User: The target is an HPt domain-containing protein from Actinoplanes, possibly just one domain of it: MTADTSPPDIKAHLPEADAIVDALPWKLGDTDAERRRARGRVASLAHQVAGLLAVGWQVEEIRTALADSPTAADAPDPAAQEKRWRSALKQARHVKREAERPPWRPSD

The starting binder is a nanobody: QVQLVESGGGLVQAGDSLRLSCAASGRTSSIKAMAWFRQAPGKEREFVAAIRWRLGTTYYADSVRGRFTISKDNAKNTVNLRMNSLKSEDTAIYYCAAQGGEYSGNVLLEENYNYWGQGTQVTVSS

In silico complex, binder last:
């Protein structure tokens, strides 16, 4: 792998991804240590969102997918919140890919 | 409504350090992000640095990365820009800006900022 190998430009999309993810109702905690751990989870989710933006997802598609996670806001901590929002994004990606493929298969 | 007032500009020598401050007043609980932009004579205004208020994420233009540090003081609703290793090309009017209210967008884009200060001059002589 050389520096010339170019995956989707996730870095270019991080500021917009941060705006989307920052709007979510994160449980940030009251101490500096808790907030520092929460920022790590926020950054991890933002990276996943930036990946979706880089492959052409619209902001509103991403916001809709995140809003459709019925239990993420109520999760006990930011790690659990991130996991639930990440799962919502993965499910939305799966649904979108299936909607864009012609139906076929004897044994889907 | 949010009002922004910059301070700390001045004349310094190349290699010096300088600290800019931006104090926010009014409906400051609505601030989502604050940033510094700058405009050199005859050039378009350009992004310098930003910080998301709630989460503290920071962003820097490539031309200042490693030399400038943005930070915030939540108690005073103040954002600071510490500028080290100043160069003549850093000479500009520095503007403080904020995303406030329901507005939260890409921090690099000046059109996403709805509150602006009057600017403070920084001049770096050799």
């Amino acid at each position: 792998m050389t520096a010339d190998t170019s995956p989707p430009d996730i870095k270019a999309h991080l500021p917009e991804a941060d705006a989307i993810v920052d709007a979510l109702p994160w449980k940030l905690g009251d101490t500096d240590a808790e907030r520092r751990r929460a920022r790590g989870r926020v950054a991890s989710l933002a990276h996943q969102v930036a990946g979706l933006l880089a492959v052409g997802w619209q902001v509103e598609e991403i916001r809709t997918a995140l809003a459709d996670s019925p239990t993420a806001a109520d999760a006990p901590d930011p790690a659990a919140q991130e996991k639930r929002w990440r799962s919502a994004l993965k499910q939305a990606r799966h649904v979108k890919r299936e909607a864009e493929r012609p139906p076929w298969r004897p044994s889907d | 409504q949010v009002q922004l007032v910059e301070s700390g500009g001045g004349l310094v020598q190349a290699g010096d350090s300088l600290r800019l401050s931006c104090a926010a007043s009014g409906r400051t609980s609505s601030i989502k992000a604050m940033a510094w932009f700058r405009q050199a004579p005859g050039k378009e205004r350009e992004f310098v640095a930003a910080i998301r208020w709630r989460l503290g994420t920071t962003y820097y233009a490539d031309s200042v990365r490693g030399r400038f540090t943005i930070s915030k003081d939540n108690a005073k609703n103040t954002v600071n820009l510490r500028m080290n290793s100043l160069k003549s090309e850093d000479t500009a009017i520095y503007y403080c800006a904020a995303q406030g209210g329901e507005y939260s967008g890409n921090v690099l884009l000046e059109e996403n900022y709805n509150y602006w200060g009057q600017g403070t001059q920084v001049t770096v002589s050799s």

Where do they meet?

Advisor: The site includes the target's helical residues P15, E16, D18, A19, D22, R35, R39, V42 and A43, along with L24, P25, W26 and L28 in a loop. The nanobody, numbered sequentially along its chain, approaches with R52, R54, L55 and Y59 from CDR2, and N106 and L108 from CDR3. All structures and binding effects here are computed, not measured.

User: What does T57F do in the nanobody's CDR2?

Advisor: It is predicted to be helpful. Threonine only grazes the target's D18, whereas phenylalanine lies against R39, V42 and A43. Covering this patch of small nonpolar side chains and an arginine's aliphatic stem probably outweighs the losses: binder R54's hydrogen bond to the target's L24 backbone, and binder L55's contact with D22. This candidate becomes the current lead.

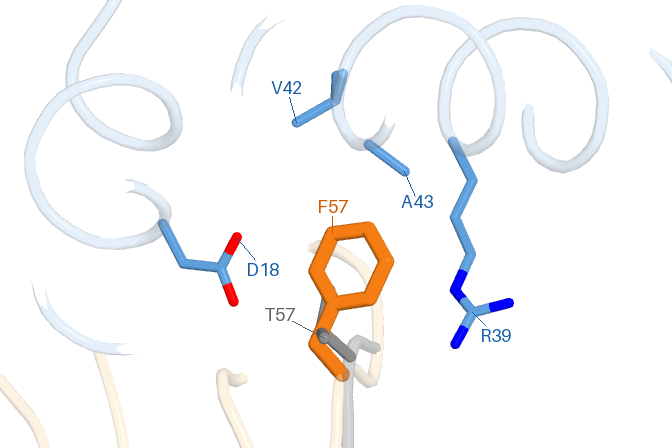
T57F beside target D18, R39, V42 and A43, with the old side chain gray, the new one orange and the target's residues blue. In every panel, a dashed line is a polar contact in that particular model; the text goes by what most predictions agree on, which may be fewer bonds.

User: What about R54Y in the same loop?

Advisor: The prediction is that it is very harmful. In the current lead, R54 hydrogen-bonds to the target's D22 backbone and rests on L28. With tyrosine, the nanobody cannot be placed reliably. A rigid ring may be unable to reproduce arginine's flexible reach to the backbone. R54 stays.

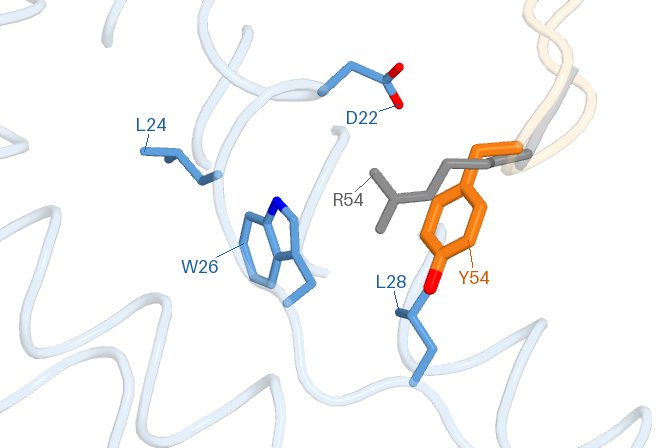
R54Y with target D22, L24, W26 and L28.

User: And its neighbor, W53L?

Advisor: This substitution is predicted to be helpful and joins the current lead. Neither tryptophan nor leucine keeps a consistent contact with the target, but binder R54 regains its hydrogen bond to the target's L24 backbone. The benefit may be indirect, with the smaller side chain letting CDR2 settle differently.

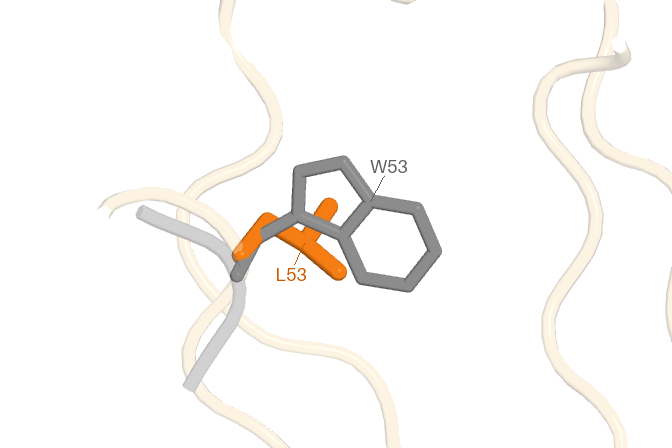
W53L, with no target residue close enough to be drawn.

User: How does Y59D fare, further along CDR2?

Advisor: It is predicted to be strongly harmful and is not kept. Tyrosine lies against the target's P15 and D18 and hydrogen-bonds to D18, while the aspartate candidate has no trustworthy pose. Aspartate removes the ring and would bring a negative charge near D18, and either change could be responsible.

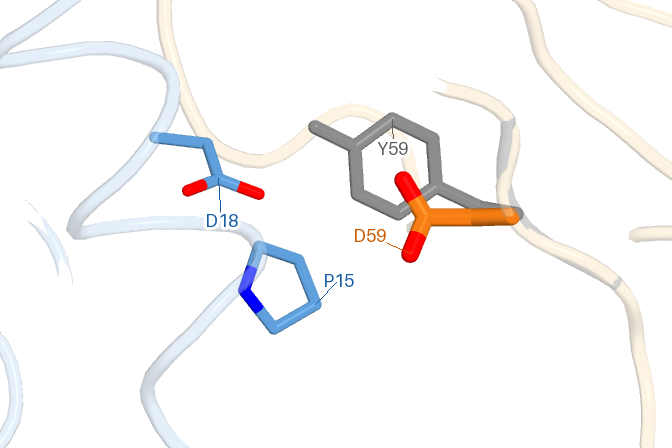
Y59D laid onto the earlier design's pose, with target P15 and D18.

User: What happens with G105A in CDR3?

Advisor: A harmful effect is predicted, so glycine stays. Both residues only brush the target's A19, but other contacts shift. Binder S104 gains contact with A19 and a hydrogen bond to the target's D22. Binder R52 gains a hydrogen bond to the P15 backbone and loses its salt bridge with D22. The new bonds apparently do not make up for that charge pair.

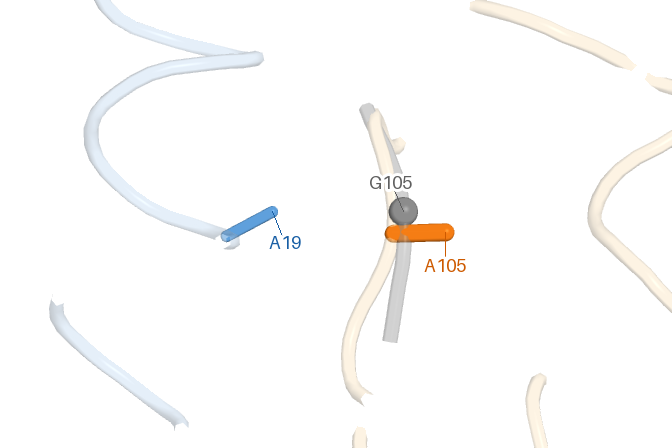
G105A beside target A19.

User: Back in CDR2, what does L55F do?

Advisor: It is predicted to be helpful. Like leucine, phenylalanine contacts the target's L28, R39 and V42, and the backbone hydrogen bond to R39 remains. The ring also reaches W26, and this wider nonpolar coverage plausibly explains the gain, although binder R54 loses contact with L28. F55 enters the current lead.

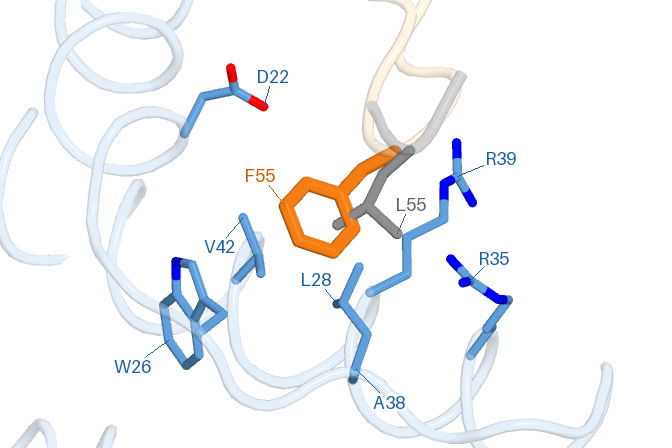
L55F among target D22, W26, L28, R35, A38, R39 and V42.

User: What about F55I+G56E+G101E+L109K, spanning CDR2 and CDR3?

Advisor: Together they are predicted to be helpful, and all four are carried forward. Glycine 56 hardly meets the target's R39, whereas glutamate forms salt bridges with R35 and R39. I55 sits against the target's D22 and V42, giving up phenylalanine's contacts with W26, L28 and R39, including the backbone hydrogen bond. Positions 101 and 109 have no lasting target contact before or after.

Binder R54 trades its close fit against D22 for one against L28, and its backbone hydrogen-bonds to R35. Binder F57 now also meets D18. Pairing an acid with the target's arginines is an appealing explanation, but no substitution can take the credit alone.

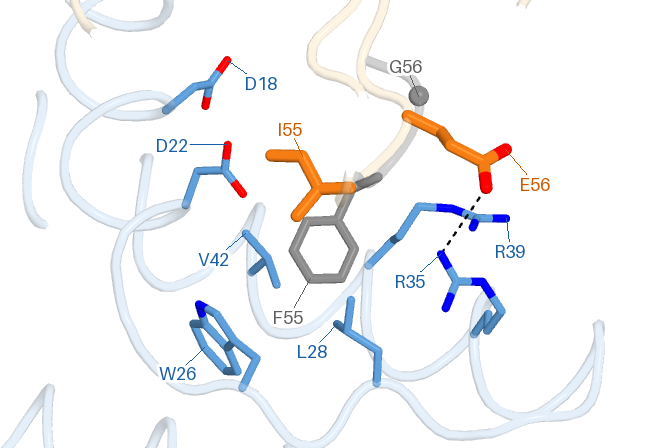
F55I+G56E with target D18, D22, W26, L28, R35, R39 and V42.

User: And I55F+F57T+E101G+K109L?

Advisor: This combination is predicted to be very harmful, leaving the current lead unchanged. F55 again reaches the target's W26, L28 and R39, but T57 only skims D18 and leaves phenylalanine's place on R39, V42 and A43. Binder R54 regains its fit against D22 and loses its backbone bond to R35, while positions 101 and 109 still make no stable contact.

Losing F57 is a likely contributor, given the T57F result, though the effects cannot be separated. E56 is still present, so it does not suffice to preserve the predicted gain.

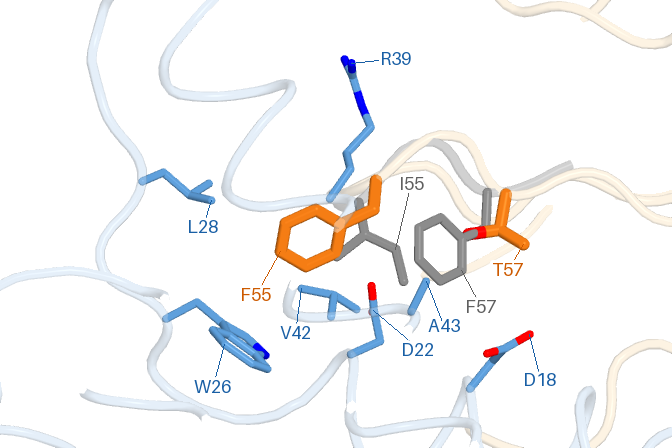
I55F+F57T with target D18, D22, W26, L28, R39, V42 and A43.

User: What does F57L do alone?

Advisor: It is predicted to be harmful and is dropped. Leucine keeps contact with the target's D18 but loses R39, V42 and A43. Being nonpolar seems insufficient here without the ring's reach and breadth.

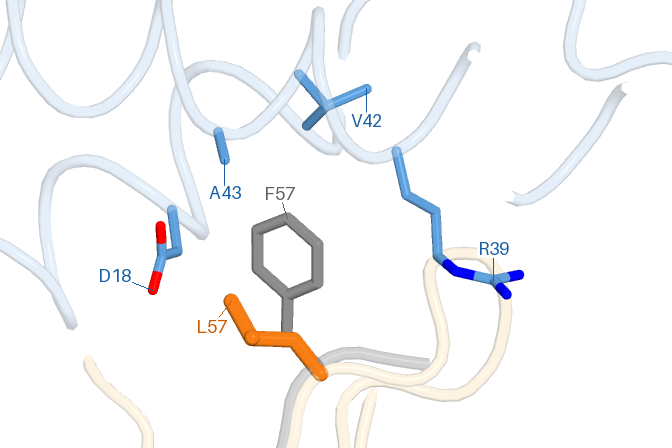
F57L with target D18, R39, V42 and A43.

User: And F57R?

Advisor: Arginine is also predicted to be harmful. It forms a salt bridge with the target's D18 but likewise leaves R39, V42 and A43. Binder E56 fits more closely against R39, and binder R54 loses its backbone bond to R35. The new charge pair appears to be worth less than what the ring provides, so F57 stays.

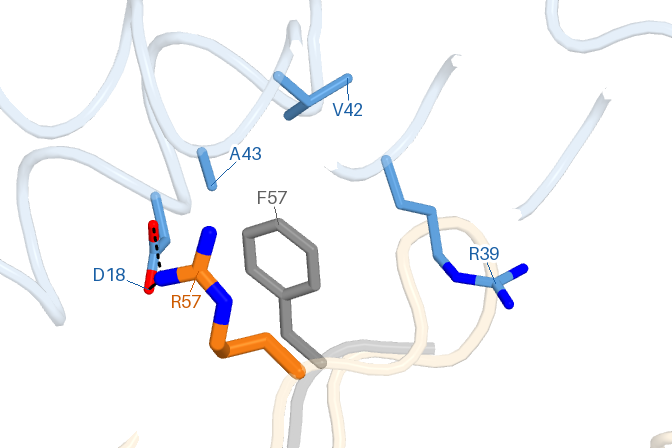
F57R with target D18, R39, V42 and A43.

User: How does I55V compare with the current lead?

Advisor: It is predicted to be harmful, so isoleucine remains. Valine touches the same target residues, D22 and V42, but binder R54's backbone bond to R35 disappears. With one carbon fewer, valine may fill the space less well and let the loop shift.

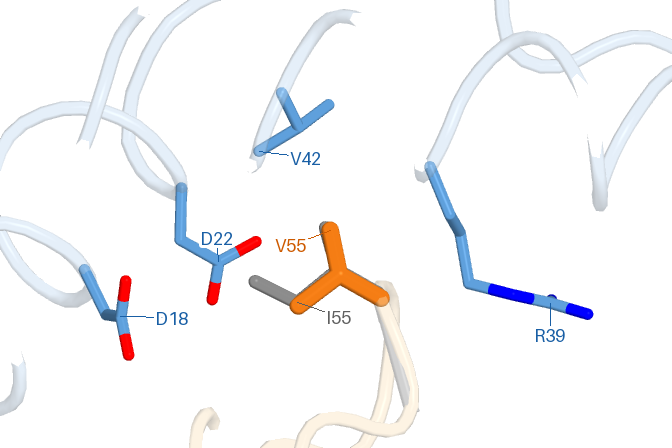
I55V with target D18, D22, R39 and V42.

User: What about R54V?

Advisor: The predicted effect is harmful, and R54 is retained. Arginine hydrogen-bonds to the target's D22 and L24 backbones, lies on L28 and bonds to R35 through its own backbone. Valine makes only glancing contact with D22, L28 and R39. Binder E56 settles against R39 while F57 loses it. Together with R54Y, this suggests the position needs a long, flexible hydrogen-bond donor.

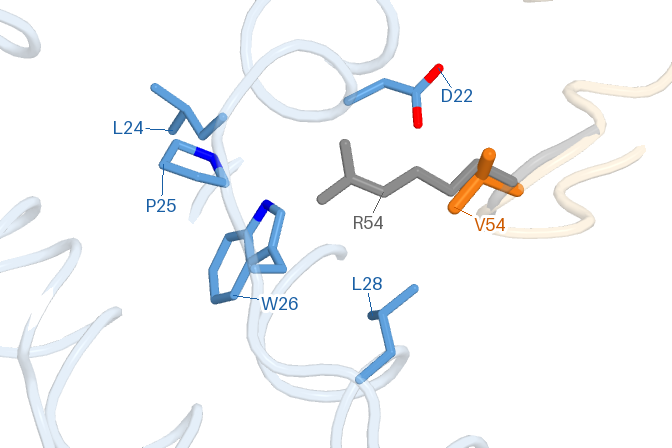
R54V with target D22, L24, P25, W26 and L28.

User: What comes of I55L+F57Y+Y59F+L108R?

Advisor: The set is predicted to be severely harmful and is not adopted. In the current lead, I55 meets the target's D22 and V42, F57 covers the patch around V42, Y59 hydrogen-bonds to D18, and L108 rests on P15. The candidate yields no dependable pose, so its contacts are unknown.

The substitutions add a hydroxyl near a nonpolar patch, remove the hydroxyl available to D18 and put a charge beside P15. Any of these might matter, while leucine at 55 is accommodated in earlier designs.

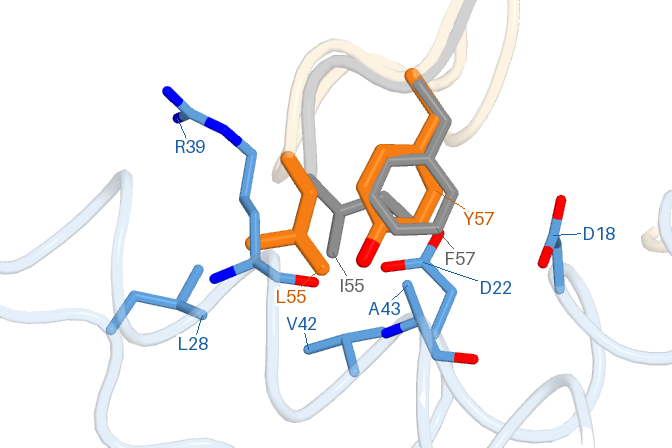
F57Y+I55L laid onto the earlier design's pose, with target D18, D22, L28, R39, V42 and A43.

User: What does R52G do in CDR2?

Advisor: It is predicted to be highly harmful and is discarded. Arginine lies along the target's D18, A19 and D22 and forms a salt bridge with D22. With glycine, no convincing placement emerges. Removing the side chain takes away both the charge and the contact surface, and may also loosen the loop.

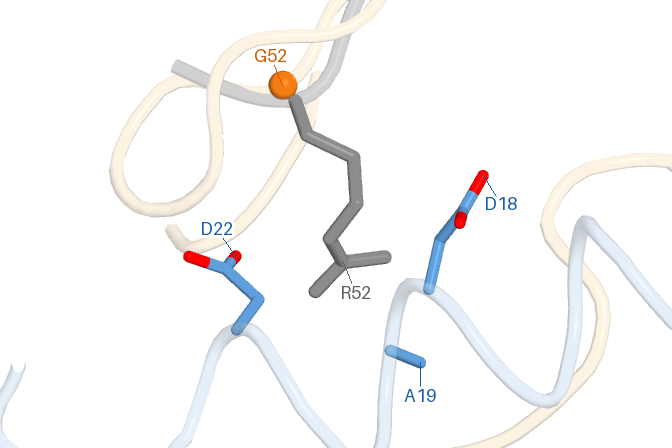
R52G laid onto the earlier design's pose, with target D18, A19 and D22.

User: And R52S?

Advisor: Serine too is predicted to be very harmful, so R52 stays. It scarcely reaches the target's D22, and the salt bridge is gone, although binder I55 gains contact with L28 and R39. Since serine and glycine both fare badly, the likely cause is the loss of arginine's length and charge, more than glycine's flexibility.

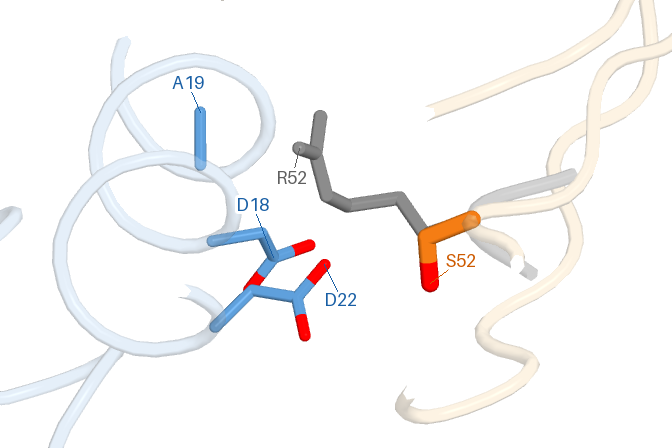
R52S with target D18, A19 and D22.

User: What about L108P in CDR3?

Advisor: A strongly harmful effect is predicted, and leucine is kept. Proline still touches the target's P15, but binder N106 no longer does. That small change hardly explains so large an effect. Proline's constrained backbone may distort CDR3.

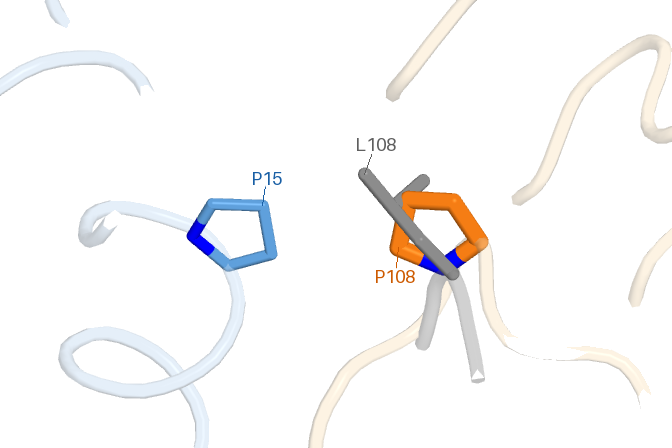
L108P beside target P15.

User: Which design is best overall?

Advisor: It is the current lead, which carries W53L+L55I+G56E+T57F+G101E+L109K relative to the start. It is predicted to bind far better than the starting nanobody, and its interface is modelled with confidence.

Its sequence is: QVQLVESGGGLVQAGDSLRLSCAASGRTSSIKAMAWFRQAPGKEREFVAAIRLRIEFTYYADSVRGRFTISKDNAKNTVNLRMNSLKSEDTAIYYCAAQGEEYSGNVLKEENYNYWGQGTQVTVSS

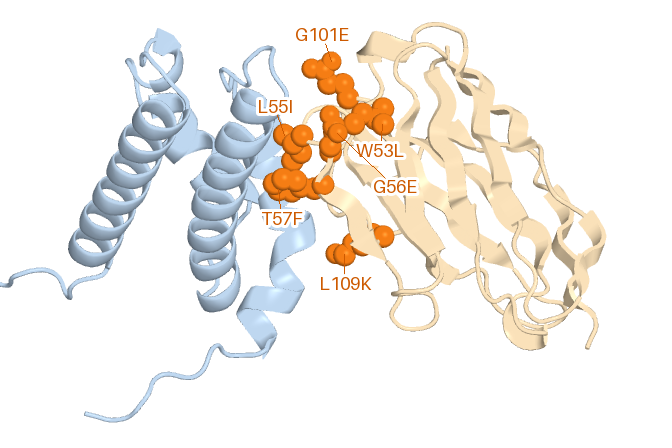
The whole final complex, with the target pale blue, the binder pale orange and the side chains that differ from the start as orange spheres.

User: What does this target want from a binder?

Advisor: The predictions favor an interface carried mainly by CDR2. They favor arginine at binder position 52 to pair with the target's D22, and arginine at 54 to reach the D22 and L24 backbones. Position 57 suits phenylalanine, spread over the target's R39, V42 and A43, and 59 suits tyrosine, resting on P15 and hydrogen-bonding to D18.

Position 55 suits a sizeable nonpolar side chain near the target's V42, with phenylalanine preferred to leucine and isoleucine to valine in their respective backgrounds. Glutamate at 56 complements the target's R35 and R39, though its benefit is not isolated from the accompanying I55, E101 and K109. Leucine is favored over tryptophan at 53, apparently indirectly. In CDR3, the favored design keeps G105, with N106 against the target's P15 and E16, and L108 against P15.

The predictions argue against shortening R52, replacing R54 with tyrosine or valine, giving up the ring at 57 even for a salt bridge, putting an acid at 59 near the target's D18, or introducing alanine at 105 or proline at 108.